# Mutating a nanobody against glycerol dehydratase

The starting design was a 117-residue nanobody modelled against glycerol dehydratase from Vagococcus carniphilus, which it met mainly through its CDR2 and CDR3 loops.

Target sequence: MRVMVDLFVKPVIMFSYTKEVNQEIIQPILNGLEEEGIPFLLEEKEIMNINAEAYVGAVASSLQVGICCDEEMIVIHHKNLKEDEPYMMLTRYQTRPKEQLKNFGANAARLVKGIPFKVIE

Starting nanobody: QVQLQESGGGLVQPGGSLRLSCAASGSTSSIRAMGWYRQAPGKQREPVAISKPGLPDYYAEPVKGRFTISRDNAQNKVYLQMNSLKPEDTAVYYCWLYLARDSSTSWGQGTQVTVSS

Structure prediction before any mutation:
């Protein structure tokens, strides 16, 4: 019952990840979200399609933004986009500098806030 | 790679209007946000207006109510209608876009806008 109520009125960015993801690698992304002051819910899931899961998270969130990653790619999605066209994505993100990952996380929050994005590169 | 072509800058008197245009070509399927930054002499480049798919447009506070961003997604063009221009709007205006693929950005070469009597 928790799931049904939480899915409709969650004032957080939904952030799902697969079991294989190294949690130390996503910490910089979470730090970026926290620095921008936007709350998130981190949840491990079995995920077949990361674009679709990020979209499901965006739809379930009252902030309209969802994040999903597996070992190879991370995406940020928005409820108002097409499911297969995420707003932002990074390939091979687990080998990127921590500052890039932090800025990527900050940009999910900035998407909520409606302010200009930080440069990742 | 994406190429940007800007046009529409020039010299105008205070109170006048200009319309900037920017066309994107090349690998355009990854384009998400498009918009305009500006840089005045001796100042840092700053955002002016940004069109974000599915979201409200962003406007910098000094231009709200005077500038209007618009977009033609089919042709990958973005426009900036600048009304009630002031000398403070004098700057090089840069077309800017944000690509979903690896969260990268691209810049135009800039177009000069000069507002002077």

Numbering runs sequentially along each chain, and mutations always refer to the nanobody. Every structure and binding outcome here was computed, and none was measured.

CDR3 ran alongside a target strand, with Ala100, Asp102 and Ser103 making backbone hydrogen bonds to the target's Met89. Arg32 in CDR1 and Pro53 and Leu55 in CDR2 gathered around target Tyr87, while Pro47, Ile50 and Tyr58 covered Pro116 in a target loop. Each candidate was made from, and compared with, the best design so far, called the parent.

## Tyrosine 98 to leucine

Tyr98 in CDR3 rested against target Met88 and Phe117. Modelling suggested that with leucine the nanobody gained affinity, and this candidate became the parent. Leu98 kept both contacts and added target Tyr87. This greasy patch may favor a side chain without a polar hydroxyl.

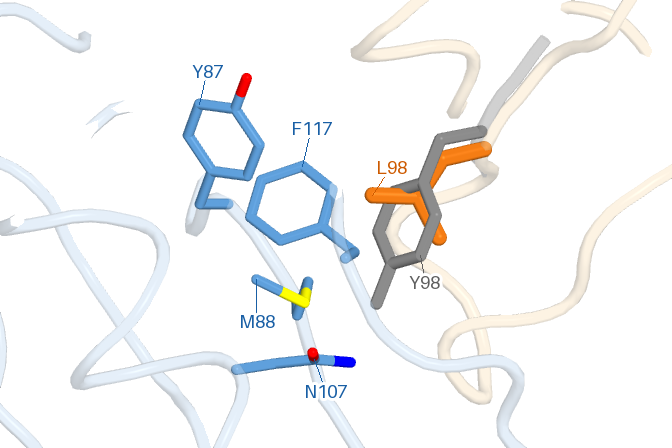
Tyrosine 98 to leucine, with the old side chain gray, the new one orange, and target Tyr87, Met88 and Phe117 blue. Dashes in these pictures mark polar contacts in a single prediction; the text follows the consensus of the predictions, so the two can differ.

## Aspartate 102 to valine and serine 103 to methionine

Both original residues hydrogen-bonded to target Met89. Asp102 also bonded to target Thr91 and formed a salt bridge with target Arg96, while Ser103 touched target Ile120. Predicted affinity fell sharply, and the parent stayed. No reliable pose emerged, though larger or branched side chains might crowd the backbone pairing.

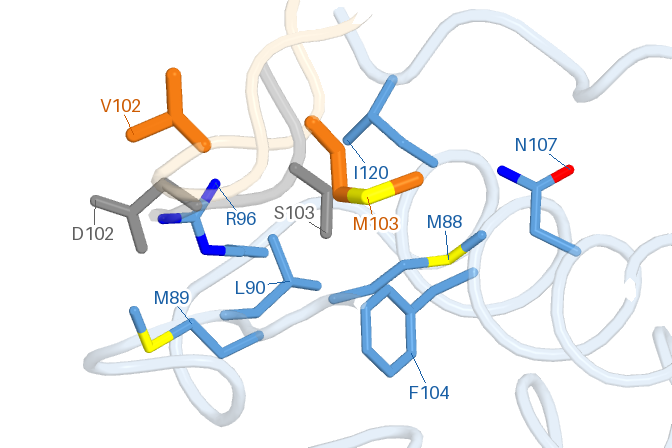
Aspartate 102 to valine and serine 103 to methionine, with target Met89, Arg96 and Ile120.

## Leucine 98 to phenylalanine and alanine 100 to glycine

Leu98 touched target Tyr87, Met88 and Phe117, and Ala100 paired with target Met89. Predicted binding was judged equivalent, so the parent remained. Phe98 held Met88 and Phe117, and Gly100 kept the backbone bond, which needs no side chain. New hydrogen bonds from Arg32 may have offset contacts lost by Lys52 and Pro53.

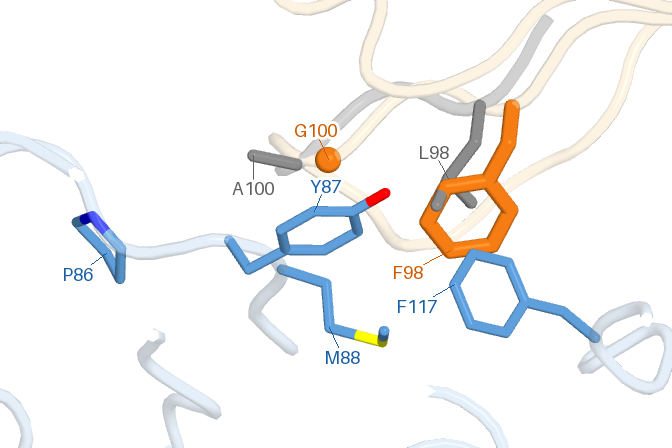
Leucine 98 to phenylalanine and alanine 100 to glycine, with target Tyr87, Met88 and Phe117.

## Tyrosine 58 to tryptophan

Tyr58 in CDR2 lay against target Pro116. Tryptophan neither helped nor hurt predicted binding and was not adopted. It covered the same proline, suggesting that either flat ring would serve.

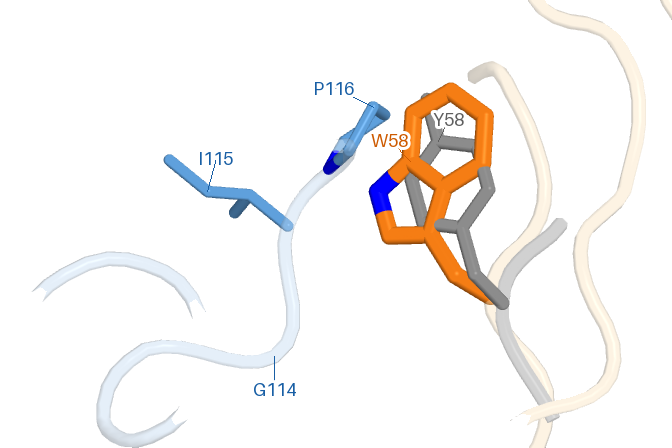
Tyrosine 58 to tryptophan, with target Gly114, Ile115 and Pro116.

## Arginine 32 to valine, glycine 54 to glutamine, alanine 100 to tyrosine and serine 103 to tryptophan

Arg32 contacted target Glu85, Pro86 and Tyr87, Gly54 bonded to target Asn80, and Ala100 and Ser103 paired with target Met89. The candidate was predicted to lose much of its affinity and was dropped. It could not be placed with confidence. Added bulk at the backbone contacts was a plausible cause, but no mutation could be singled out.

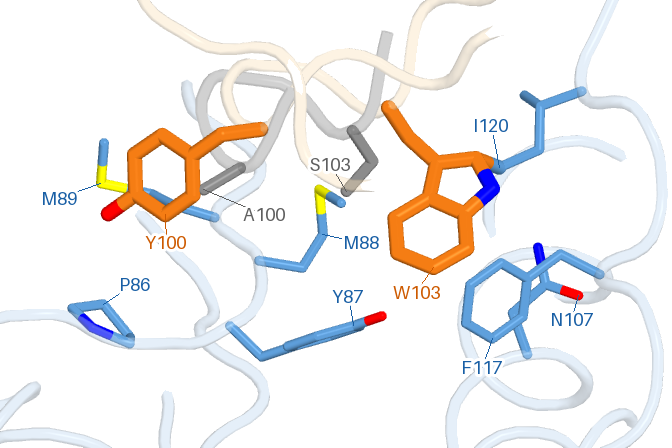
Alanine 100 to tyrosine and serine 103 to tryptophan, with target Tyr87, Met88, Met89 and Ile120.

## Lysine 52 to glycine and leucine 98 to tyrosine

Lys52 in CDR2 hydrogen-bonded to the backbone of target Gly114, and Leu98 sat among target Tyr87, Met88 and Phe117. In the model, the pair left affinity lower, and the parent stood. Gly52 lost the bond and only grazed Tyr87, while Tyr98 kept leucine's partners. Restoring tyrosine undid the earlier favorable mutation, so glycine's own cost was unclear.

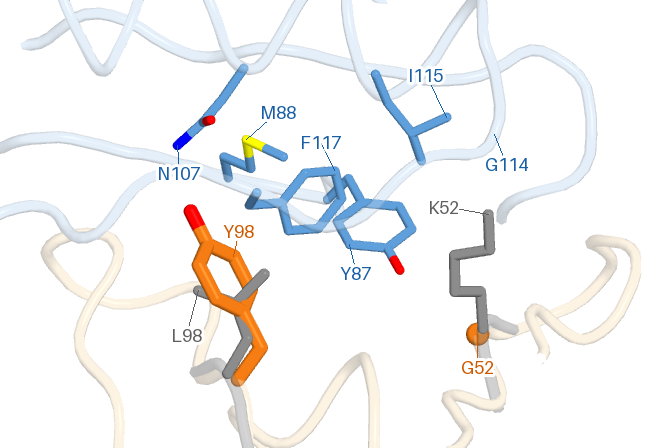
Lysine 52 to glycine and leucine 98 to tyrosine, with target Tyr87, Met88, Gly114 and Phe117.

## Arginine 101 to tyrosine and threonine 105 to phenylalanine

In CDR3, Arg101 only brushed target Met89, and Thr105 scarcely reached target Val119. The computed verdict was an improved binder, which became the parent. Tyr101 leaned on target Thr91, Phe105 spread across target Phe117, Lys118 and Val119, and the nanobody's Trp96 also met Phe117. Together the rings probably buried surface that had been underused.

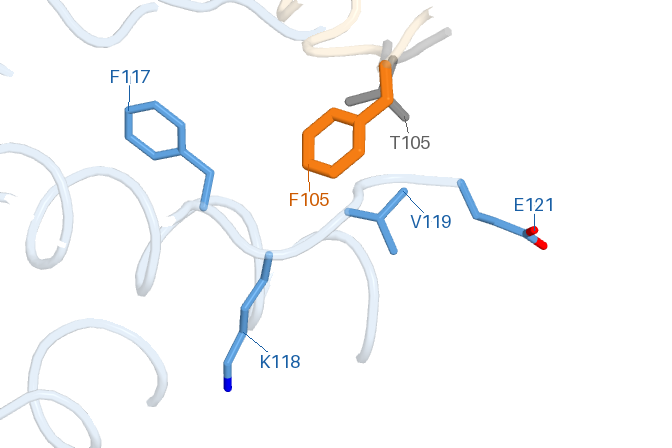
Threonine 105 to phenylalanine, with target Phe117, Lys118 and Val119.

## Arginine 32 to tyrosine, glycine 54 to asparagine, leucine 98 to methionine and tyrosine 101 to aspartate

Arg32 and Leu98 flanked target Tyr87, Gly54 bonded to target Asn80, and Tyr101 touched target Thr91. Predicted binding was judged far worse, and the parent was kept. Without a trustworthy pose, contacts could not explain the loss.

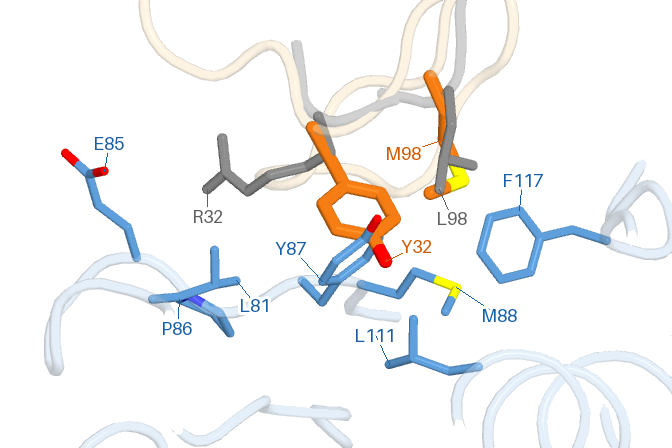
Arginine 32 to tyrosine and leucine 98 to methionine, laid onto the earlier design's pose, with target Glu85, Tyr87, Met88 and Phe117.

## Tyrosine 58 to tryptophan

Tyr58 still covered target Pro116 in the newer parent. Tryptophan left predicted binding about unchanged and was not carried forward. Again, the larger ring found no additional partner.

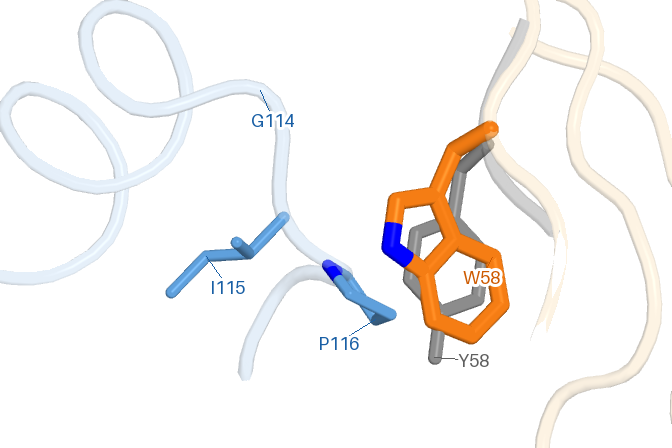
Tyrosine 58 to tryptophan, beside target Ile115 and Pro116.

## Tyrosine 58 to isoleucine

The same tyrosine on target Pro116 was next replaced with a branched aliphatic residue. Modelling suggested a large loss of affinity, so tyrosine stayed. Ile58 touched target Gly114 and Ile115 as well as Pro116, but the interface shifted, with Arg32, Lys52 and Pro53 losing contacts while others formed. Touching more residues apparently could not replace an aromatic face against proline.

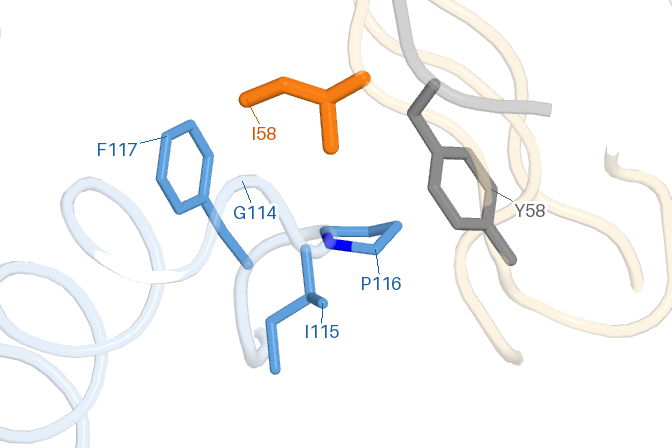
Tyrosine 58 to isoleucine, with target Gly114, Ile115 and Pro116.

## Phenylalanine 105 to arginine

Phe105 lay across target Phe117, Lys118 and Val119. Arginine left predicted affinity far lower and was rejected. It kept Val119 and formed a salt bridge with target Glu121, but let go of Phe117 and Lys118. An exposed ion pair probably repaid little of the lost packing, and a positive charge may sit poorly near Lys118.

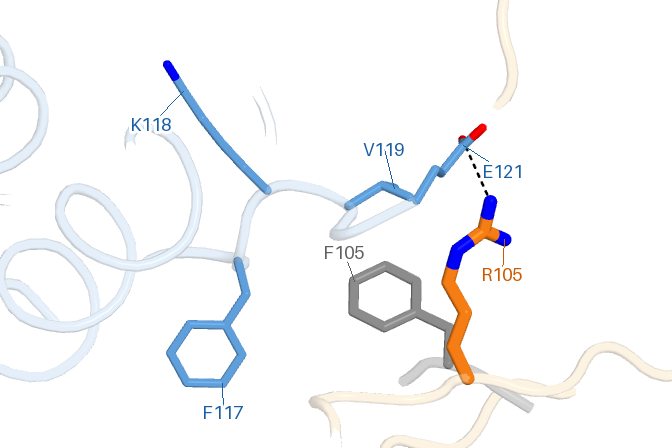
Phenylalanine 105 to arginine, with target Phe117, Lys118, Val119 and Glu121.

## Glycine 54 to glutamine, tyrosine 58 to isoleucine, leucine 98 to isoleucine and tyrosine 101 to tryptophan

The original residues met target Asn80, Pro116, the Met88 patch and Thr91, respectively. The computed verdict was a badly impaired binder, with no convincing pose, and the parent remained. Ile58 had been costly alone and might have sufficed to explain this.

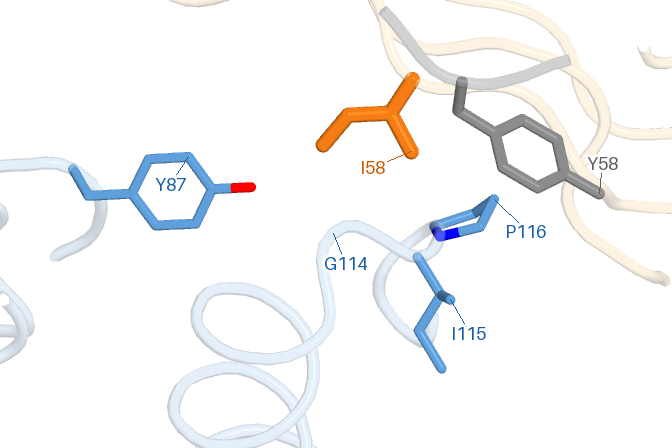
Tyrosine 58 to isoleucine, with target Tyr87, Gly114, Ile115 and Pro116.

## Tyrosine 58 to tryptophan, aspartate 102 to glycine, serine 103 to alanine and phenylalanine 105 to glutamine

Tyr58 covered target Pro116, and Phe105 spanned target Phe117 to Val119. Asp102 held target Met89, Thr91 and Arg96, while Ser103 bonded to Met89 and touched target Met88 and Phe104. Predicted binding was judged equivalent, leaving the parent in place.

Trp58 stayed on Pro116, and Gln105 touched Val119 and bonded to the Lys118 backbone. Gly102 kept only the Met89 backbone bond, and Ala103 only the packing. Aspartate's salt bridge thus seemed dispensable, although gains and losses could have cancelled.

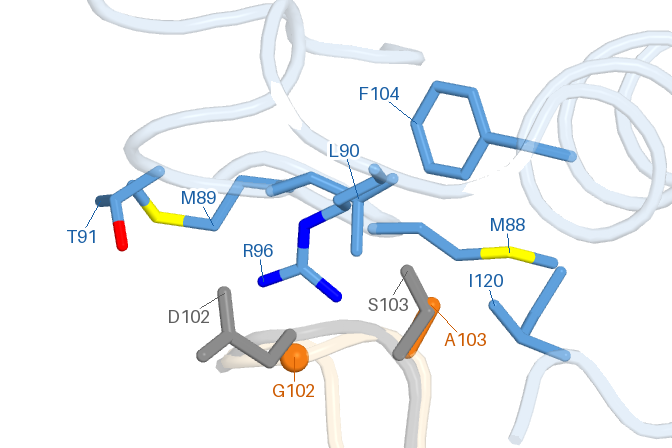
Aspartate 102 to glycine and serine 103 to alanine, with target Met88, Met89, Thr91, Arg96 and Phe104.

## Aspartate 102 to histidine and serine 103 to isoleucine

Asp102 and Ser103 both tied CDR3 to the backbone of target Met89. Replacing them hurt predicted binding severely, and the parent stood. His102 made only glancing contact, and Ile103 touched target Met88, Phe104 and Ile120, but neither bonded to Met89. The extra bulk probably pushed the backbones apart.

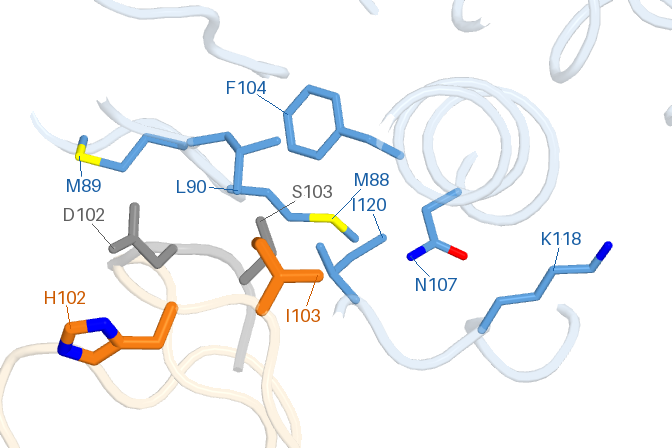
Aspartate 102 to histidine and serine 103 to isoleucine, with target Met88, Met89, Phe104 and Ile120.

## Lysine 52 to phenylalanine, leucine 98 to phenylalanine, aspartate 102 to glycine and serine 103 to alanine

Lys52 bonded to target Gly114, Leu98 filled the target's Met88 patch, and Asp102 and Ser103 paired with target Met89. Modelling suggested a gain in affinity, and all four mutations passed into the new parent.

Phe52 nestled against target Gly114, Ile115 and Phe117, while Phe98 held Met88 and Phe117. Gly102 kept its backbone bond, Ala103 touched target Met88 and Phe104, and Pro53 gained a backbone bond to target Tyr87. Burying the Phe52 ring was a plausible benefit, but no candidate isolated it.

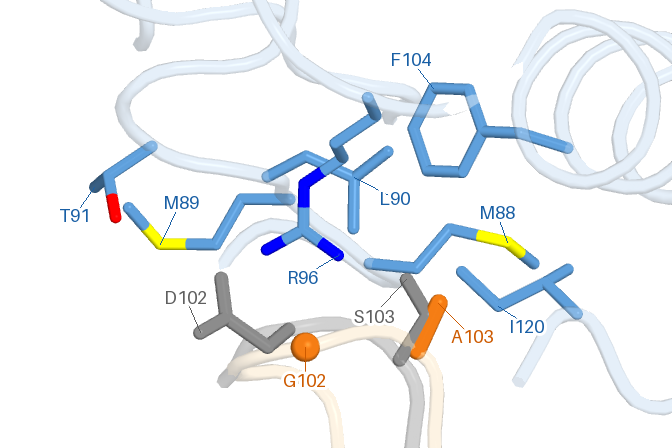
Aspartate 102 to glycine and serine 103 to alanine, beside target Met88, Met89, Arg96 and Phe104.

## Phenylalanine 98 to threonine and phenylalanine 105 to arginine

Both rings touched target Phe117, with Phe98 also on Met88 and Phe105 on Lys118 and Val119. Predicted affinity dropped steeply, so the parent was retained. Thr98 kept only Phe117, Arg105 kept only Val119, and Ala103 lost its packing. The polar replacements likely eroded the hydrophobic cluster, consistent with arginine's cost alone.

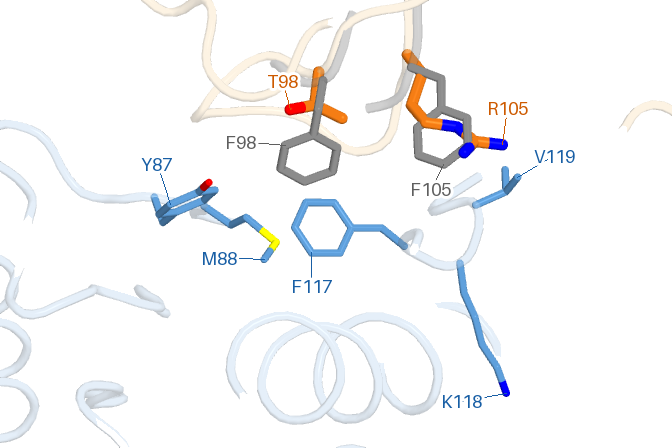
Phenylalanine 98 to threonine and phenylalanine 105 to arginine, with target Met88, Phe117, Lys118 and Val119.

## Phenylalanine 52 to tyrosine, leucine 55 to glycine, phenylalanine 98 to leucine and alanine 103 to isoleucine

Phe52 and Phe98 shared target Phe117, Leu55 touched target His78, Tyr87 and Leu111, and Ala103 met target Met88 and Phe104. The computed verdict was a much weaker binder, which was discarded. No dependable pose was found, though stripping Leu55 of its side chain and enlarging position 103 were both suspects.

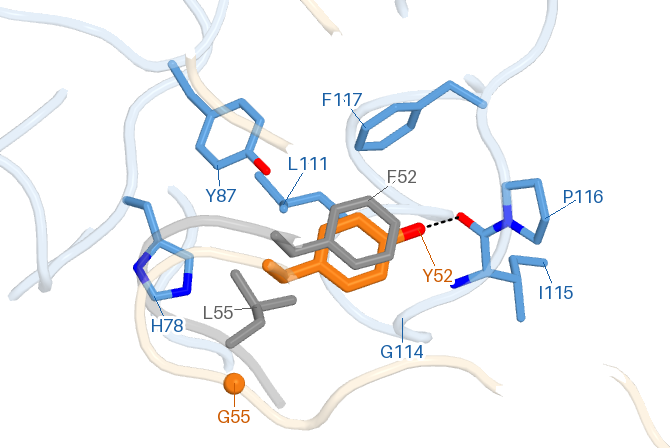
Phenylalanine 52 to tyrosine and leucine 55 to glycine, with target His78, Tyr87, Leu111 and Phe117.

## Phenylalanine 98 to tryptophan and phenylalanine 105 to leucine

Phe98 touched target Met88 and Phe117, and Phe105 covered target Phe117 through Val119. Predicted binding was judged worse, and the parent stayed. Trp98 kept the same partners, but Leu105 reached only Val119 and Ala103 lost Met88. Leucine may have been too small, or tryptophan too large.

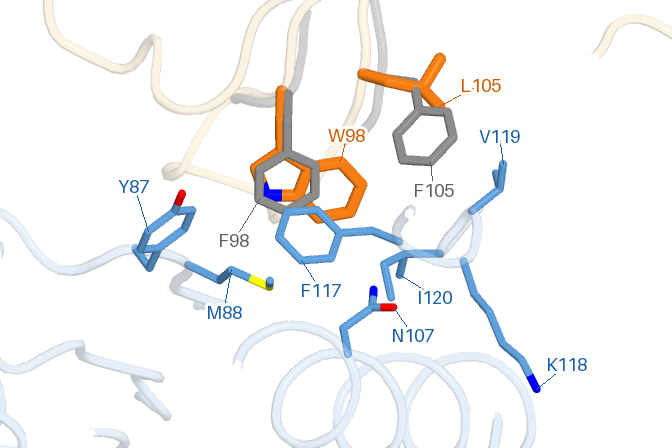
Phenylalanine 98 to tryptophan and phenylalanine 105 to leucine, with target Met88, Phe117 and Val119.

## The final design and what the target favors

The best design carried Phe52, Phe98, Tyr101, Gly102, Ala103 and Phe105. It had a confidently modelled interface and was predicted to bind far better than the start.

Final nanobody: QVQLQESGGGLVQPGGSLRLSCAASGSTSSIRAMGWYRQAPGKQREPVAISFPGLPDYYAEPVKGRFTISRDNAQNKVYLQMNSLKPEDTAVYYCWLFLAYGASFSWGQGTQVTVSS

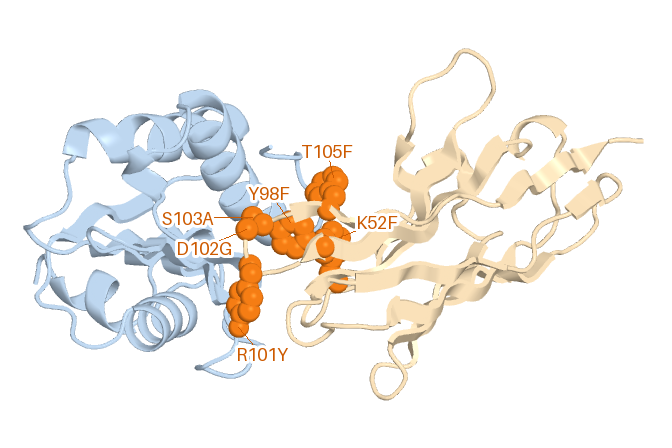
The final complex, with the target pale blue, the nanobody pale orange, and side chains differing from the start as orange spheres.

The predictions favor hydrophobic packing around target Phe117, supplied by phenylalanines at nanobody positions 52, 98 and 105, with leucine also suitable at 98. They favor an aromatic ring at 58 against target Pro116, and small residues at 100, 102 and 103, where CDR3 runs beside target Met89. Tyr101 lay against that methionine in the final model, though its contribution was never isolated.

Arg32, Gly54 and Leu55 held the region around target Asn80 and Tyr87 and seem worth keeping, although they were only changed alongside other positions. The predictions argue against isoleucine at 58, arginine at 105 and bulky side chains at 103, even when these offer new contacts or a salt bridge.